# Designing a minibinder against a Rop-like protein

The target is a small, largely helical Rop-like protein from *Pseudomonas salomonii*; the sequence used here may be one domain of it.

Target sequence: MRYNNTHTTMMACRQLAMEQNQKLFNEANALSKSAFELLEHPDFDSEMFDEYLRLRGKAEALFHEAIEHLCF

Starting binder, 93 residues: LFEQFNKFLKEQRKKFAELVKKKEEAGPGEIEAVLEEAKKFRRDSQAGYDKIIEENKDAELADKQIVDYRLNPFLFAVGSLIPALYMKRAANQ

Predicted starting complex, target first:
């Protein structure tokens, strides 16, 4: 019976989970960047405000999901 | 990393409160200046955070994710000032 060191295996699984979690952070940050870029437009209007809120909401959900993986 | 970030965020929250007061007190002739100040403050807050991360690039990934998570509500609060200023500007046209 081949033993993978349980500690080593758990560390490898945590590292993979952290890498997947970083993908969530990267996506959330990209959405946040897009939302903030809308705010830079001098012709900002109600349609762009709706899109800002949509992007912000998606980013916030992804940040929340990502941090729960760290704490849980 | 956390001590540096906590100090940074405390300083930025203080500056944000001052900016909120400027927005509340801004008259019609001041709105455009306050709007540009708010945009610059959001950009400067992001840049200050990016510098902290660069100075601590050897920090554990989980720790960097935690501070990233703690920063984003602040940046969104700053960002929300900007639509409010755009609406105030539009009301005065």
């Amino acid at each position: 019976m081949r033993y993978n060191n349980t500690h080593t295996t758990m560390m490898a699984c945590r590292q993979l989970a952290m890498e997947q979690n970083q993908k969530l952070f990267n996506e959330a940050n990209a959405l946040s960047k897009s939302a903030f870029e809308l705010l830079e437009h001098p012709d900002f209007d109600s349609e762009m405000f709706d899109e800002y809120l949509r992007l912000r909401g998606k980013a916030e959900a992804l940040f929340h999901e990502a941090i729960e993986h760290l704490c849980f | 990393l956390f001590e540096q970030f906590n100090k940074f965020l405390k300083e930025q929250r203080k500056k944000f409160a001052e900016l909120v007061k400027k927005k509340e007190e801004a008259g019609p002739g001041e709105i455009e200046a306050v709007l540009e100040e708010a945009k610059k403050f959001r950009r400067d807050s992001q840049a200050g955070y990016d510098k902290i991360i660069e100075e601590n690039k050897d920090a554990e990934l989980a720790d960097k994710q935690i501070v990233d998570y703690r920063l984003n509500p602040f940046l969104f609060a700053v960002g929300s000032l900007i639509p409010a200023l755009y609406m105030k500007r539009a009301a005065n046209q």

The site runs from target M18 and F25, through a middle region around F36, R56 and F63, to the H41–F44 loop and nearby F49. The binder lays helix 3 along this surface, while helix 2 approaches target F36 and E40. All structures are computed, and every verdict on binding is a prediction from a modelled interface rather than a measurement.

Each variant is compared with the parent sequence, the best design up to that point. Substitutions are always in the binder.

## Helix 3 and its neighbours

What happens when helix 3 takes L61→I, D68→N and I82→A together?

The variant ranks far lower. In the parent, binder L61 rests on target M18, D68 lies against target F25 and hydrogen-bonds to N29, and I82 touches target L39. Alanine would shorten that last hydrophobic contact, but the variant cannot be placed reliably, so the cause stays open.

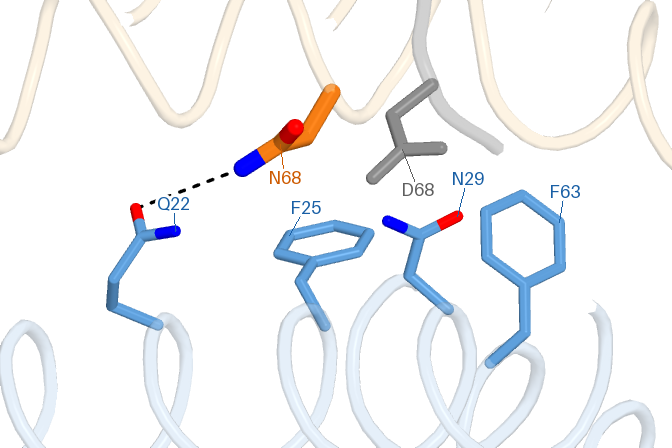
Binder D68→N beside target F25, N29 and F63, with the old side chain gray, the new one orange and target residues blue. Each close-up shows one of several predicted models, with close polar atoms joined by dashes; only those that persist from model to model count as bonds in the text.

How does D68→N fare when paired with F76→I?

The modelled interface deteriorates sharply. Binder N68 stays against target F25 but lacks the hydrogen bond to N29. The ring of binder F76 reaches target S32, F36, R56, A59, E60 and F63, whereas isoleucine keeps only R56 and E60. Giving up packing without gaining a polar bond may be costly, though the two substitutions are not separated.

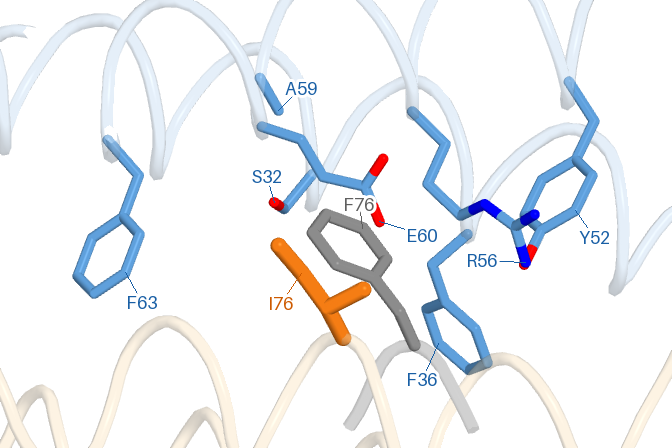
Binder F76→I among target S32, F36, R56, E60 and F63.

What follows from Q65→R with F76→H?

This pair is predicted to destabilize the complex greatly, and no dependable binding arrangement emerges. Binder Q65 normally hydrogen-bonds to target N21 and Q22 while lying against F25 and L70. Arginine is longer and charged, and histidine at 76 would put a potentially positive ring near target R56. Either could be responsible.

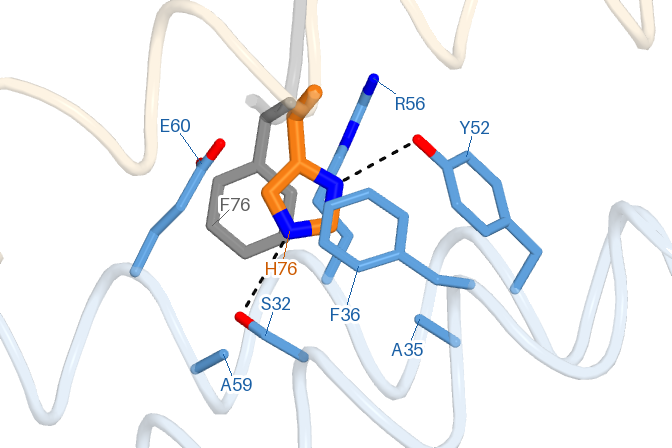
Binder F76→H near target F36, Y52, R56 and E60.

Now take R43→I in helix 2, with Q65→I and L75→Y in helix 3. Where does this variant rank?

It ranks far below the parent, with its position on the target uncertain. Isoleucine can reproduce neither binder R43's salt bridge to target E40 nor binder Q65's side-chain hydrogen bonds. Tyrosine also adds bulk where binder L75 meets target F36. These are all plausible costs, but none is isolated.

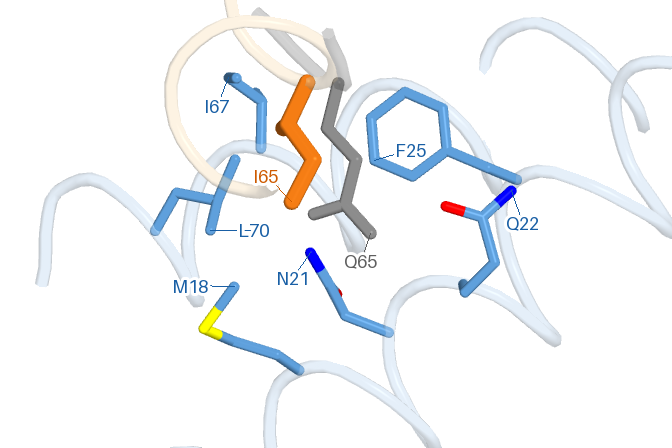
Binder Q65→I, overlaid on the parent's pose, near target N21, Q22, F25 and L70.

What is the effect of R42→K, A62→L and D68→S?

A much weaker binder is expected, and the model finds no convincing placement. Lysine keeps binder R42's charge but lacks its flat guanidinium group, a shape suited to a ring such as target F36. Leucine enlarges a residue that only grazes target M18 and L70, while serine shortens the reach toward target N29. Their contributions cannot be untangled.

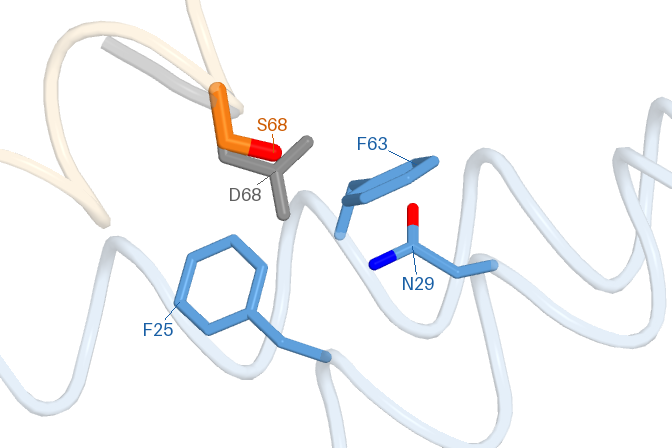
Binder D68→S beside target F25, N29 and F63.

## Around target E40 and R56

What does K39→Y in helix 2 do by itself?

It is predicted to destabilize the complex severely, leaving no trustworthy pose. Binder K39 lies against target E40. A flexible, positive side chain presumably suits that acidic neighbour better than a rigid, neutral ring.

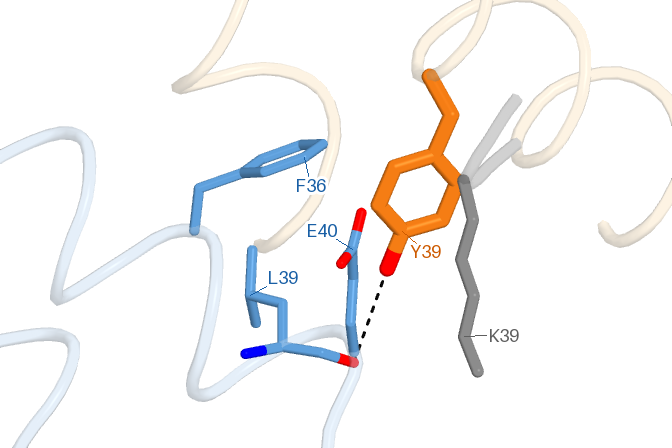
Binder K39→Y near target F36, L39 and E40.

And S80→D in helix 3?

The modelled interface improves. Binder S80 hydrogen-bonds to target R56; aspartate makes this a salt bridge and adds a hydrogen bond to target Y52. Pairing a carboxylate with the arginine is the likely source of the gain. D80 becomes part of the parent sequence.

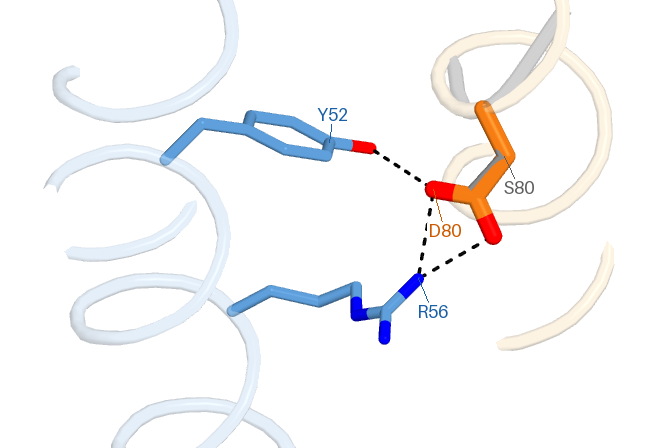
Binder S80→D with target Y52 and R56.

How does the complex respond to R42→N in helix 2?

The variant ranks far lower and cannot be positioned with confidence. Binder R42 lies on target F36, and asparagine has neither its length nor its charge. Since this is the only substitution, the arginine appears important despite its modest footprint.

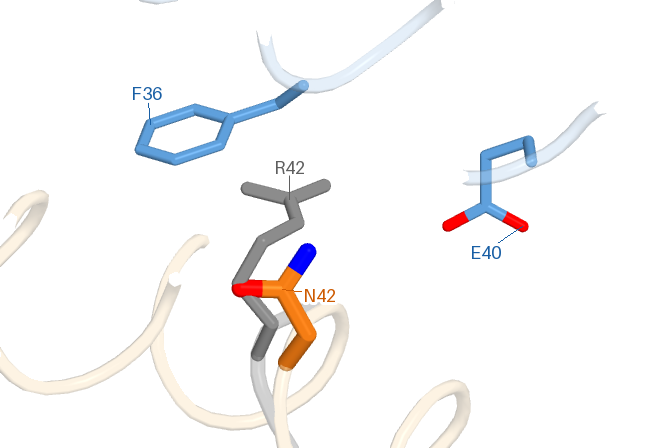
Binder R42→N, overlaid on the parent's pose, near target F36 and E40.

## Helix 3 from target N29 to the loop

What comes of combining D68→N with Y86→H?

This variant is expected to be a stronger binder, and both substitutions are carried forward. Here binder N68 keeps both the contact with target F25 and the hydrogen bond to N29. Binder H86 still touches target F44 but loses tyrosine's hydrogen bonds to the backbone of target L39 and H41. Target Y52 trades binder P83 for F76, and binder M87 leaves target F49. These shifts do not explain the gain, and neither substitution can claim it alone.

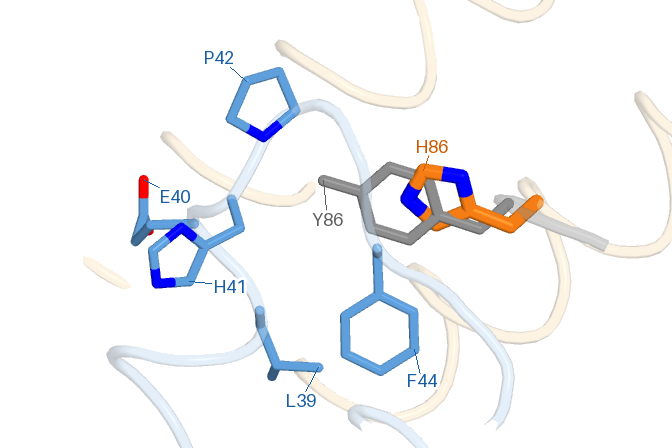
Binder Y86→H beside target L39, H41, P42 and F44.

What does M87→F do on this new parent?

The ranking is essentially unchanged. Binder M87 now has no lasting contact, whereas phenylalanine reaches target F49. Aromatic rings pair naturally, but this added contact brings no clear benefit, and the parent stands.

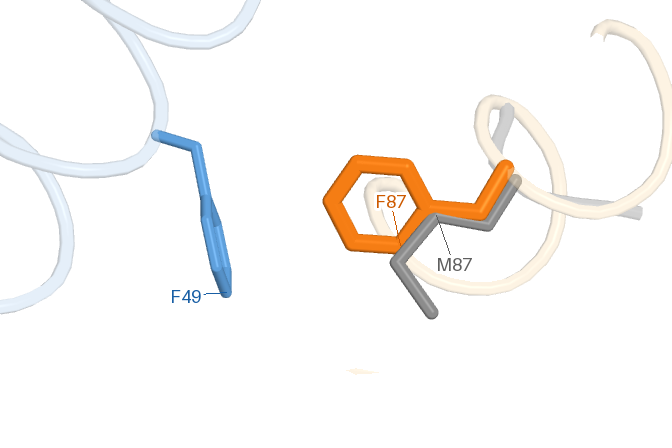
Binder M87→F next to target F49.

## The middle of the site

How do R42→N, N72→I and G79→Y perform as a group?

The modelled interface deteriorates greatly, with no reliable pose. Binder N72 hydrogen-bonds to target S32 and touches F63, and isoleucine lacks its polar group. Tyrosine could crowd the space where binder G79 skims target L39 and Y52. However, R42→N is already damaging alone, so little can be concluded about the other two.

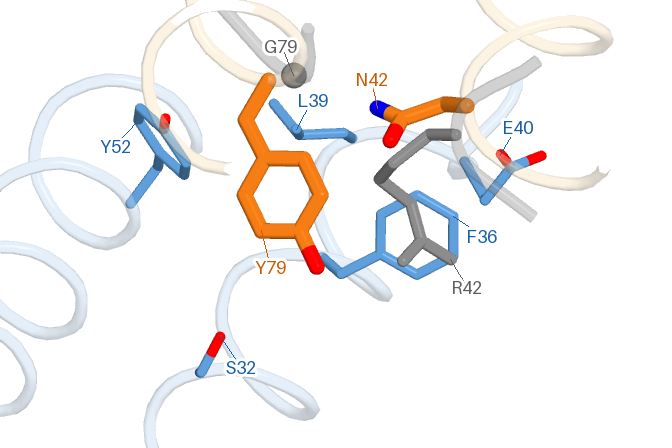
Binder G79→Y and R42→N near target F36, L39, E40 and Y52.

What about R42→Y alone?

It is expected to be a far weaker binder. Tyrosine still touches target F36, but the surroundings rearrange. Binder L75 and F76 lose that ring as R43 gains it; binder F76 moves from target Y52 to F63, and P83 regains Y52. Simply touching F36 is evidently insufficient. Arginine's particular shape and charge may help seat the neighbouring helix.

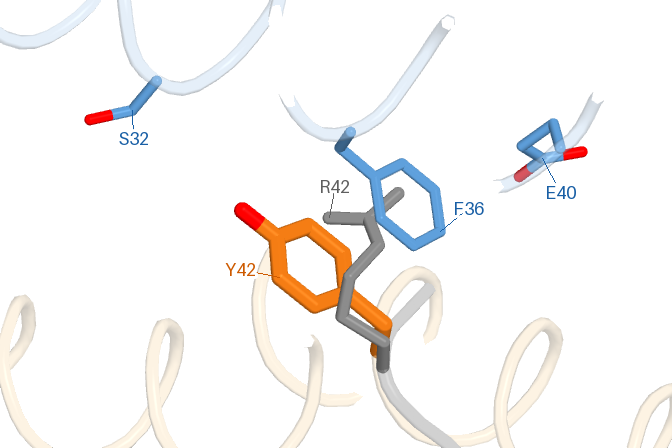
Binder R42→Y near target S32, F36 and E40.

Where do F76→N and A77→S leave the design?

The variant ranks about level with the parent and is not adopted. Binder N76 gives up the ring's packing on target S32, F36, Y52, A59 and E60, but stays against R56 and hydrogen-bonds to E60. Position 77 makes no persistent target contact as either alanine or serine.

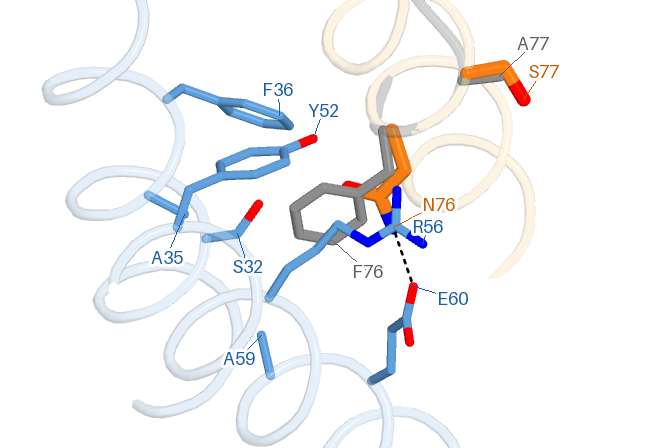
Binder F76→N and A77→S, with target F36, Y52, R56 and E60 nearby.

And F76→N without the serine?

Again the modelled interface holds steady, and the parent is retained. Binder N76 makes the same contacts with target R56 and E60, so serine appears to add little. A well-placed hydrogen bond may offset the lost aromatic packing, an option isoleucine does not have.

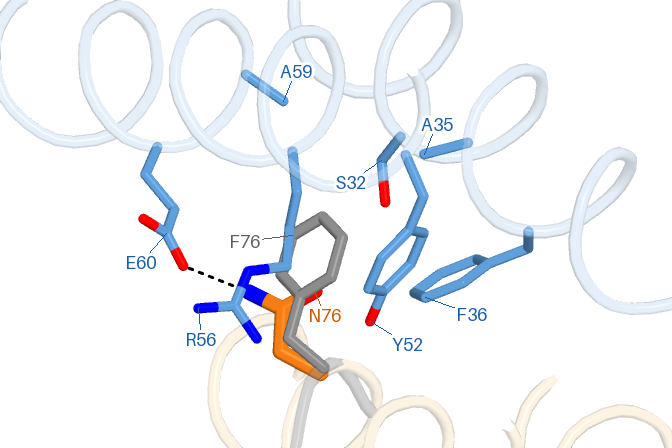
Binder F76→N among target F36, Y52, R56 and E60.

## Along the length of helix 3

What happens with N68→S and Y69→S?

The pair is predicted to destabilize the complex. Binder S68 loses target F25 and the hydrogen bond to N29, only brushing N29 and F63. Binder Y69 covers target F25, F63 and I67, but serine retains just I67. Together, the short side chains probably leave this hydrophobic patch poorly covered.

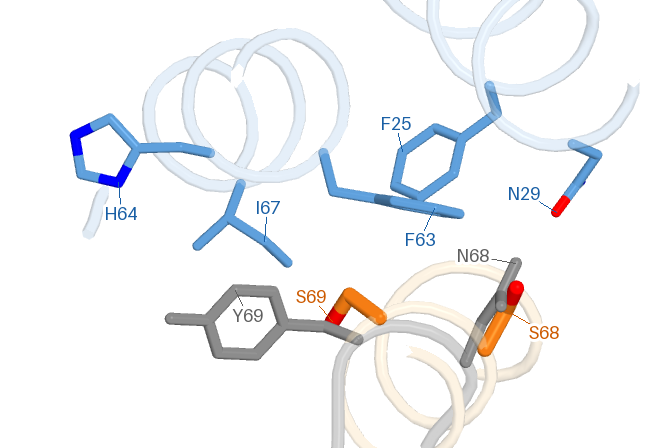
Binder N68→S and Y69→S facing target F25, N29, F63 and I67.

How does L61→M compare?

Predicted binding stays about the same, so the parent keeps leucine. Methionine preserves the contact with target M18 and extends to E19. This edge of the site seems to accept either hydrophobic side chain.

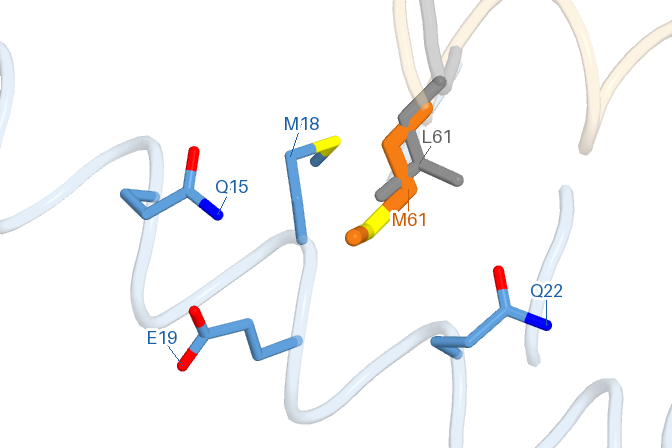
Binder L61→M near target M18, E19 and Q22.

What results from F76→N, P83→V and M87→F together?

The combination is predicted to stabilize the complex, and all three are kept. Binder N76 lies against target R56, makes a backbone hydrogen bond with it, and hydrogen-bonds to E60. Binder V83 keeps target F44 and F49 while exchanging L39 for Y52, and F87 reaches target F49. Binder H86 and R89 gain hydrogen bonds to the backbone of target L39 and P42, respectively, although D80 loses its bond to target Y52.

Replacing proline restores a backbone NH and may let helix 3 settle closer to the loop. F76→N and M87→F are each neutral alone, but P83→V is never tested separately, so the gain belongs to the combination.

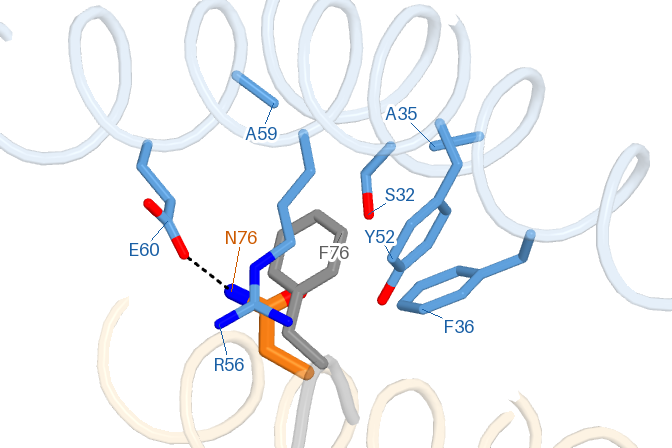
Binder F76→N near target Y52, R56 and E60.

## What the target wants from a binder

This last variant is the best overall. It carries D68→N, F76→N, S80→D, P83→V, Y86→H and M87→F, ranks far above the starting design, and has a confidently predicted interface.

Final sequence: LFEQFNKFLKEQRKKFAELVKKKEEAGPGEIEAVLEEAKKFRRDSQAGYDKIIEENKDAELADKQIVNYRLNPFLNAVGDLIVALHFKRAANQ

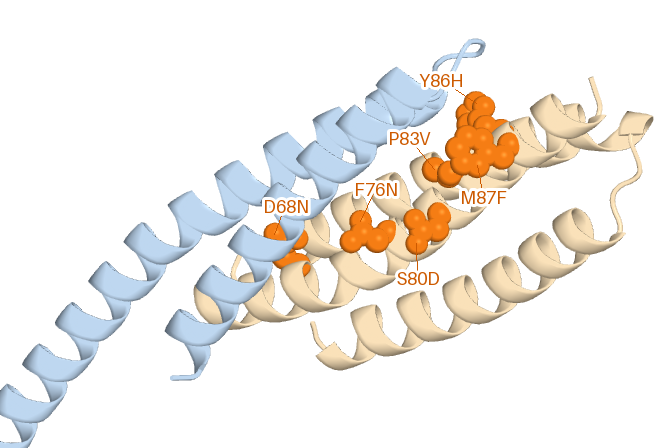
The final complex, with the target pale blue, the binder pale orange and side chains that differ from the start as orange spheres.

On helix 2, the predictions favor lysine at binder 39 beside target E40 and arginine at 42 on target F36. Binder R43 keeps its salt bridge to E40, though it is never varied alone.

On helix 3, they favor an acid at binder 80 facing target R56, the only single substitution that ranks higher. Binder Q65 and N68 supply amides for target N21, Q22 and N29, while Y69 covers target F25, F63 and I67. Position 61 accepts leucine or methionine, and position 76 accepts either broad phenylalanine packing or an asparagine bonded to target E60. Near the loop, the favored combination puts binder V83 and F87 against the target's aromatic rings, with H86 and R89 bonding to its backbone.

The predictions argue against tyrosine at binder 39, asparagine or tyrosine at 42, and shrinking 68 and 69 together. They also suggest caution with isoleucine or histidine at 76 and with replacing Q65, although those changes appear only alongside others.